Client: Which surface of the target, bacterial small ribosomal subunit protein uS9, does this nanobody cover?

The target sequence is: MSKSGVKGINLGMGTGRRKSSVARIYIREGKGDIKINGKDFDSYIQLEKFRTIALSPLVLTKTLGKYDLYINVYGGGISGQAGAIRHGVARALLDLDEEYKIVLKSNGFLTRDPRRVERKKSGRKKARKSFQFSKR

The starting nanobody is: EVQLVESGGGVVQPGRSLRLSCAASGFTVSYYLMSWVRQAPGKGLEWIGDIFGDLYIEYNPSLKSLVTISRDDSTNTLYLQMNSLRAEDTAIYYCAKSTGYGIEYIDLWGKGTLVTVSS

Backbone model:
Amino acid sequence: MSKSGVKGINLGMGTGRRKSSVARIYIREGKGDIKINGKDFDSYIQLEKFRTIALSPLVLTKTLGKYDLYINVYGGGISGQAGAIRHGVARALLDLDEEYKIVLKSNGFLTRDPRRVERKKSGRKKARKSFQFSKR
Amino acid sequence: EVQLVESGGGVVQPGRSLRLSCAASGFTVSYYLMSWVRQAPGKGLEWIGDIFGDLYIEYNPSLKSLVTISRDDSTNTLYLQMNSLRAEDTAIYYCAKSTGYGIEYIDLWGKGTLVTVSS
Repeated sequence: MSKSGVKGINLGMGTGRRKSSVARIYIREGKGDIKINGKDFDSYIQLEKFRTIALSPLVLTKTLGKYDLYINVYGGGISGQAGAIRHGVARALLDLDEEYKIVLKSNGFLTRDPRRVERKKSGRKKARKSFQFSKR
Repeated sequence: EVQLVESGGGVVQPGRSLRLSCAASGFTVSYYLMSWVRQAPGKGLEWIGDIFGDLYIEYNPSLKSLVTISRDDSTNTLYLQMNSLRAEDTAIYYCAKSTGYGIEYIDLWGKGTLVTVSS
């Protein structure tokens, strides 16, 4: 019995990953309040470009403002965390309702490492040699 | 200061086209859900369309063939292009910044610009 302040039943849950960042997403009934590590969304993600990355699954599924989201994120820097949140939000939305699958998949939100050719050495992520959360 | 200022309204003849502008200050328009909404005399609000950066544009199906929303990031400005205007398009046109989908999620309104379509 936790005193986390989280009430009600989770409508969907998901875990997202990007680089060394991990995000756990819990979707609940509400009016669009988003908390990250106990802080308001805009207090946690202050750079607007990372805001866009984190919110994109909600925008494209037309669920922005429809639910409250509780997010625990750790590891990496803010760029990796924004990507982990995007991935986790997409997975949580899919868990909530399979209707979102086509939109989420067509935009690449269900994969942890969207394809972006980084100059130095992104070969492993680009190649997708082994992708399995459950296998570690 | 965070604000939205519409311009470009006026009196136009039926069948003509008009482009409205919405200049934003205090935030970057491409990072938020932005809307155009209109209100004809004596009527309720009518949603025209939404845009979110390069990710998303959607139009009211009844207006889809008549309107185009675009933006210019270098001037932080939204545009509404309206074609083949009719008398029923007479309205006050607003741009708006939203936190979600639906009128109740608009957290910043412009002051509006009046378009009158009259022969």

Consultant: It covers a helical stretch and the loop that follows, from Glu48 to Gly65. CDR1 meets the target's charged Glu48, Lys49 and Arg51. CDR2 lies across Thr52, Ser56, Val59 and Leu60 and reaches Lys62, while CDR3 follows the loop to Leu64 and Gly65. Numbering is sequential along each chain, with no antibody scheme. Every verdict on binding comes from scoring a predicted interface, so structures and outcomes alike are computed, not measured.

Client: The first step makes F52V in CDR2 and T99L in CDR3. How does it fare?

Consultant: It is far less likely to bind, by the model. In the starting design, binder Phe52 rests against target Thr52 and Val59, while Thr99 only grazes target Leu64 and Gly65. The variant cannot be placed reliably. Valine may be too short to replace the ring, though either change could be responsible. The start remains the working design.

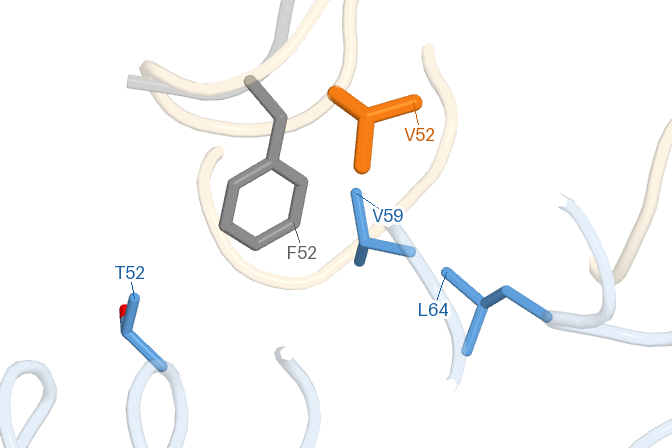
F52V is shown with target Thr52, Val59 and Leu64, with the old side chain gray, the new one orange and target residues blue. Throughout, dashed lines are the polar contacts of just the one model drawn; a bond that most other predictions lack is treated as absent in the text.

Client: What about F27W in CDR1 with Y101F in CDR3?

Consultant: That pair is superior by the score, and both changes enter the working design. Binder Phe101 gives up tyrosine's hydrogen bond to the target Val59 backbone and lies against that residue instead. It keeps the contacts with target Lys62 and Leu64, including the backbone-to-backbone hydrogen bond with Leu64. Binder position 27 skims target Glu48 before and after, while neighboring Thr28 gains a backbone hydrogen bond to it. A plain ring may suit the nonpolar Val59 and Leu64, or CDR1 may sit better; the credit cannot be divided.

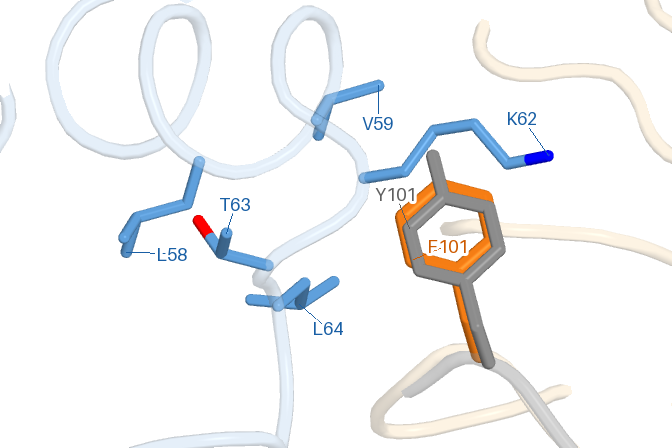
Y101F is shown among target Leu58, Val59, Lys62, Thr63 and Leu64.

Client: How do F52Y and E58D, both in CDR2, compare?

Consultant: By the model, this variant is less likely to bind, so it is set aside. Binder Tyr52 still touches target Thr52 and Val59 and adds a hydrogen bond to the Thr52 backbone. Asp58 preserves the salt bridge to target Lys62. In CDR1, however, Thr28 and Tyr31 lose their backbone hydrogen bonds to target Glu48 and Arg51, respectively, and Tyr32 no longer leans on Arg51. Those losses may outweigh the new bond.

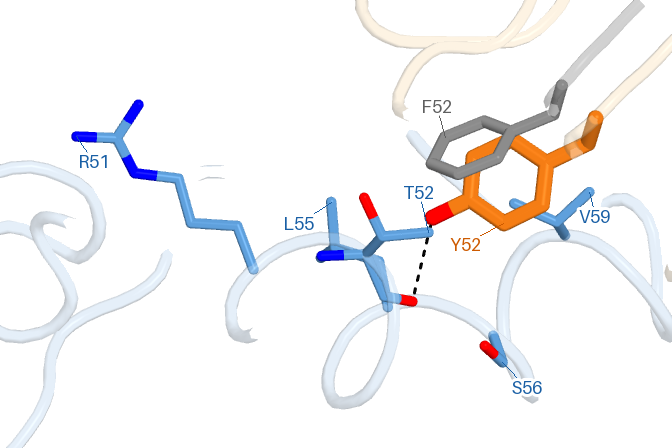
F52Y is shown with target Arg51, Thr52, Leu55, Ser56 and Val59.

Client: And L55Q in CDR2 with G100Y in CDR3?

Consultant: The result is far inferior by the score, and the working design stands. There, binder Leu55 covers target Ser56, Val59 and Leu60, and Gly100 just brushes target Leu64 and Gly65. No dependable binding arrangement emerges for the variant. A polar amide may suit that largely hydrophobic patch poorly, and tyrosine may not fit where glycine does.

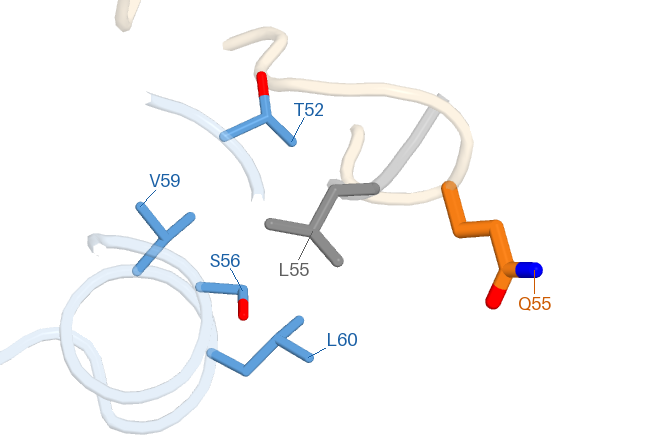
L55Q is overlaid on the earlier design's pose, beside target Thr52, Ser56, Val59 and Leu60.

Client: What comes of Y32T in CDR1 and Y105F in CDR3?

Consultant: Binding becomes much less likely, by the model, and neither is kept. Binder Tyr32 hydrogen-bonds to target Glu48 and lies against both Glu48 and Arg51, whereas Thr32 makes no consistent contact. Phe105 still touches target Gly65 but lacks the hydroxyl that bonds to its backbone. Binder Tyr31 also loses its backbone bond to Arg51. The pair appears to loosen both ends of the interface.

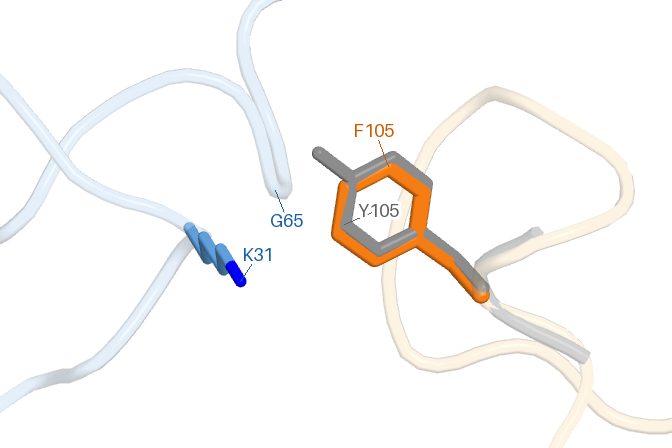
Y105F is shown near target Lys31 and Gly65.

Client: Suppose the changes are Y31L in CDR1 and Y56I in CDR2?

Consultant: By the score, that design is far inferior, and it is dropped. Binder Leu31 touches target Glu48 and Arg51, where tyrosine touches Glu48 and Lys49 and makes a backbone bond to Arg51. Ile56 keeps target Val59 and Leu60 but loses Lys62. Binder Phe52 now meets target Leu55, and binder Leu55 meets target Thr52, suggesting a shifted fit. Target Glu48 loses its hydrogen bonds from binder Thr28 and Tyr32, and the binder's Asp73 comes close to it, probably adding repulsion.

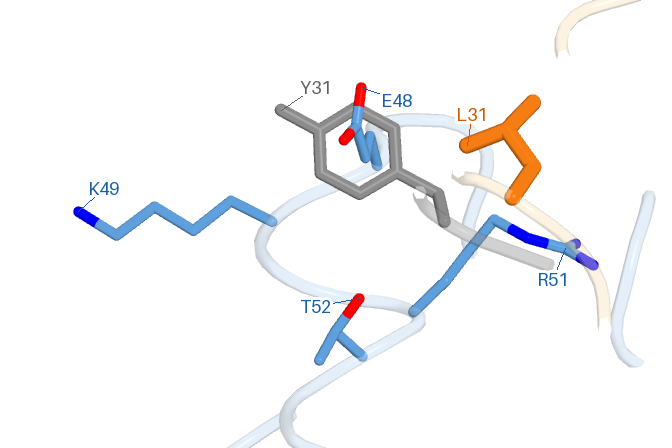
Y31L is shown with target Glu48, Lys49, Arg51 and Thr52.

Client: What if Y105F is paired with Y32G?

Consultant: This variant is far less likely to bind, by the model, and the working design stays. It has no trustworthy placement from which to read new contacts. Glycine removes the side chain that reaches target Glu48 and Arg51, and phenylalanine removes the hydroxyl that bonds to Gly65. Both steps with Y105F also alter binder Tyr32, so its own cost is unknown.

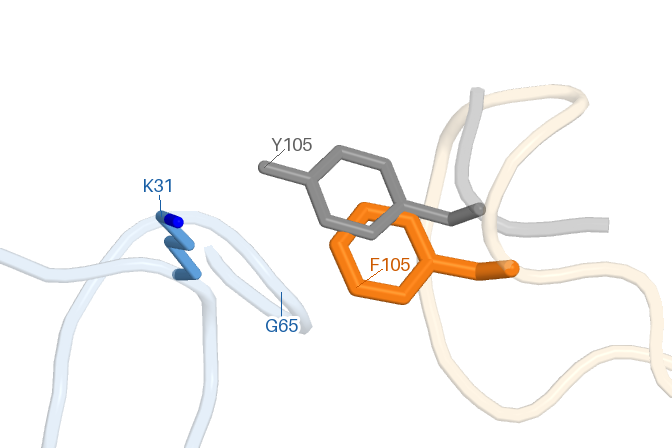
Target Lys31 and Gly65 are drawn beside Y105F.

Client: The next step combines Y56F and Y105H. What happens?

Consultant: The model rates it more likely to bind, and both changes join the working design. Binder Phe56 stays against target Val59 and Lys62, though it gives up Leu60. His105 keeps both of tyrosine's interactions with target Gly65, the close contact and the hydrogen bond to its backbone. Binder Glu58 now also nestles against its salt-bridge partner, Lys62. A histidine ring nitrogen can plausibly stand in for the hydroxyl, but these small contact differences do not clearly explain the gain.

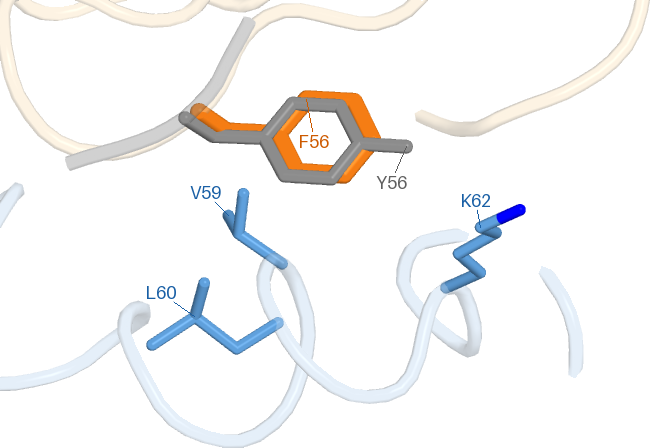
Y56F is shown with target Val59, Leu60 and Lys62.

Client: How do F52Y and E58D behave on this working design?

Consultant: They are again inferior by the score and are left out. Binder Tyr52 adds its bond to the target Thr52 backbone, and Phe56 regains target Leu60. The shorter Asp58 holds the salt bridge to Lys62 without glutamate's close packing. Binder Leu55 loses target Val59, and Thr28 again loses its backbone bond to Glu48. That repeated loss suggests the pair disturbs how CDR1 sits.

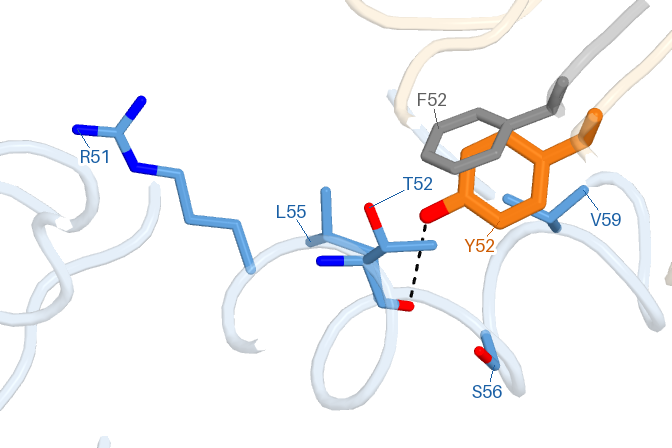
Target Arg51, Thr52, Leu55, Ser56 and Val59 are drawn around F52Y.

Client: What do F101D and H105T do in CDR3?

Consultant: They make binding far less likely, by the model, so neither is adopted. In the working design, Phe101 lies against target Val59, Lys62 and Leu64, and His105 bonds to the Gly65 backbone. The variant's position is uncertain. Aspartate would put a charge on a largely nonpolar surface, which nearby Lys62 may not offset, and threonine may be too short to reach Gly65.

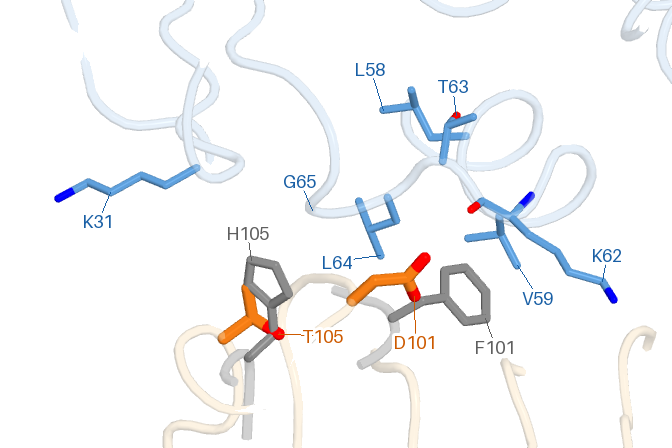
F101D and H105T are overlaid on the earlier design's pose, with target residues including Val59, Lys62, Leu64 and Gly65.

Client: And L55N together with F101W?

Consultant: That combination is far inferior by the score and is not kept. The prediction settles on no reliable complex to compare with the contacts of binder Leu55 and Phe101, which both touch target Val59. Asparagine, like glutamine earlier, replaces a hydrophobic side chain with an amide, and tryptophan may be too bulky for phenylalanine's place. Either could account for the drop.

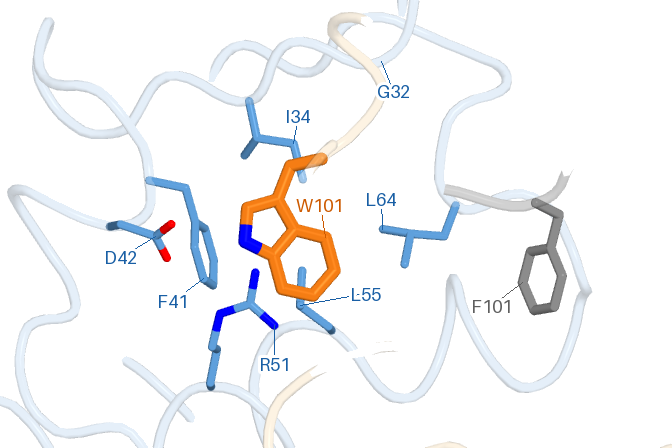
F101W is overlaid on the earlier design's pose, with target residues including Ile34, Phe41, Arg51, Leu55 and Leu64.

Client: What about the CDR3 neighbors T99M and G100Q?

Consultant: By the model, the variant is much less likely to bind, leaving the working design as it is. Binder Thr99 and Gly100 make only glancing contact with target Leu64 and Gly65, yet replacing them leaves no convincing placement. Direct contacts do not explain this. Small residues here may let CDR3 take the shape that presents Phe101.

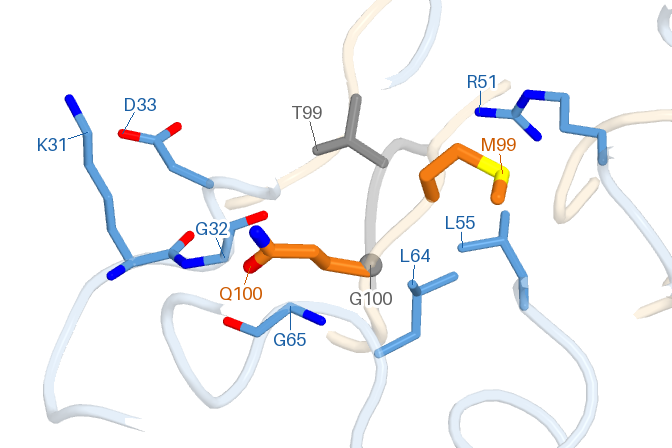
T99M and G100Q are overlaid on the earlier design's pose, with target residues including Lys31, Arg51, Leu64 and Gly65.

Client: How does CDR1 respond to S30M and Y31T?

Consultant: The score marks the pair as inferior, and it is set aside. Binder Ser30 grazes target Thr52, while Met30 finds no lasting partner. Thr31 keeps the contact with target Glu48 and the backbone bond to Arg51 but loses Lys49. Glu48 also loses its bonds to binder Tyr32 and the Thr28 backbone. Both replacements of Tyr31 coincide with lost Glu48 bonds, so its ring may help position the loop.

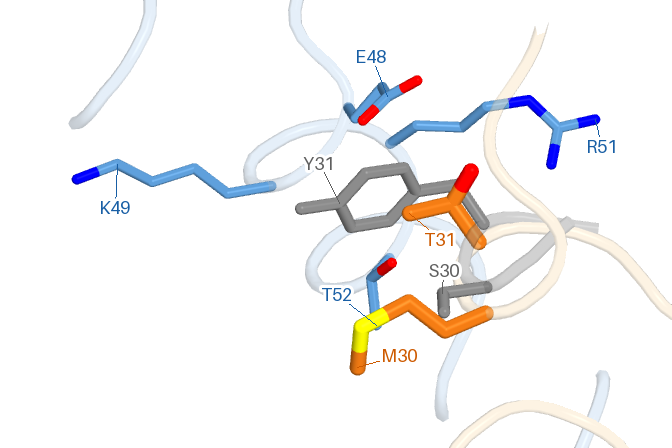
Y31T and S30M are shown with target Glu48, Lys49, Arg51 and Thr52.

Client: What is the verdict on Y32Q with G100L?

Consultant: It is far inferior by the score, and neither change carries forward. The model cannot place it with any assurance. Glutamine can form hydrogen bonds but lacks the ring that binder Tyr32 lays against target Glu48 and Arg51. Leucine, like the other replacements for the lightly touching Gly100, may crowd or reshape CDR3.

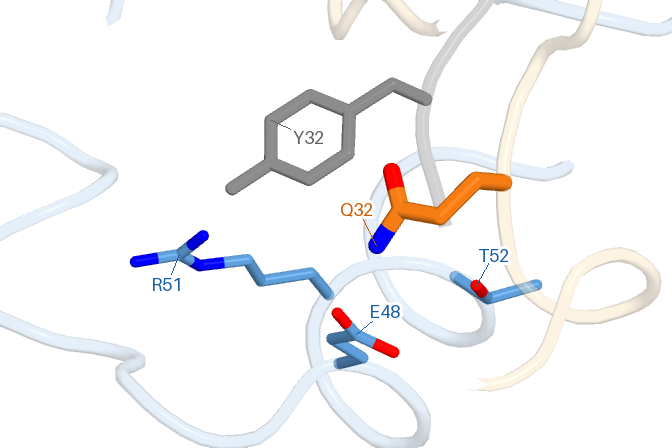
Y32Q is shown near target Glu48, Arg51 and Thr52.

Client: And Y32D with F101Q?

Consultant: Binding is far less likely, by the model, and the working design holds. No credible arrangement is predicted. Aspartate would bring a negative charge toward target Glu48, where binder Tyr32 supplies a hydrogen bond. Glutamine would take away the ring that covers target Val59, Lys62 and Leu64. Both are plausible costs.

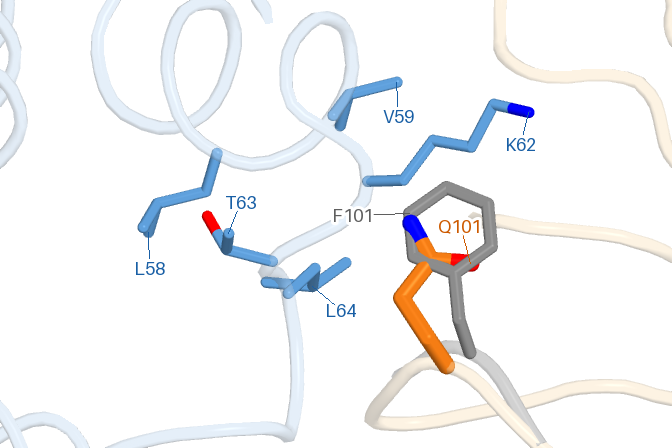
F101Q is overlaid on the earlier design's pose, among target Leu58, Val59, Lys62, Thr63 and Leu64.

Client: Which design comes out best overall?

Consultant: The working design carrying F27W, Y56F, Y101F and Y105H. It is far superior to the start by the score, and its interface is predicted with confidence.

Its sequence is: EVQLVESGGGVVQPGRSLRLSCAASGWTVSYYLMSWVRQAPGKGLEWIGDIFGDLFIEYNPSLKSLVTISRDDSTNTLYLQMNSLRAEDTAIYYCAKSTGFGIEHIDLWGKGTLVTVSS

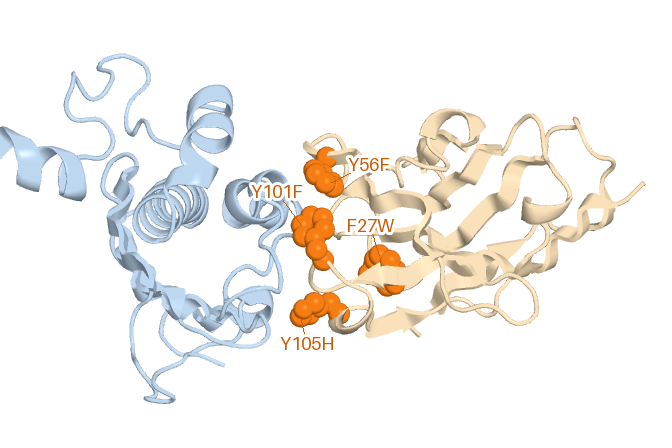
The whole final complex is shown with the target pale blue, the binder pale orange and the side chains that differ from the start as orange spheres.

Client: So what does this target want from a binder?

Consultant: The predictions favor a hydrophobic center with hydrogen bonds at both ends, though with paired changes each position's preference is an inference. In CDR1, that means Thr28 and Tyr32 bonding to target Glu48, and Tyr31 covering Glu48 and Lys49 while its backbone bonds to Arg51. In the center, the binder's nonpolar Phe52, Leu55, Phe56 and Phe101 surround target Val59, and Glu58 pairs with target Lys62. Along the target loop, the Phe101 backbone bonds to Leu64, and a ring able to donate a hydrogen bond, such as His105, reaches the Gly65 backbone.

The predictions disfavor designs with polar side chains at binder position 55, with aspartate, glutamine or tryptophan at 101, or with larger residues at 99 and 100. They also argue against removing the rings at 31, 32, 52 and 56, and against gaining a local hydrogen bond at the expense of those around target Glu48.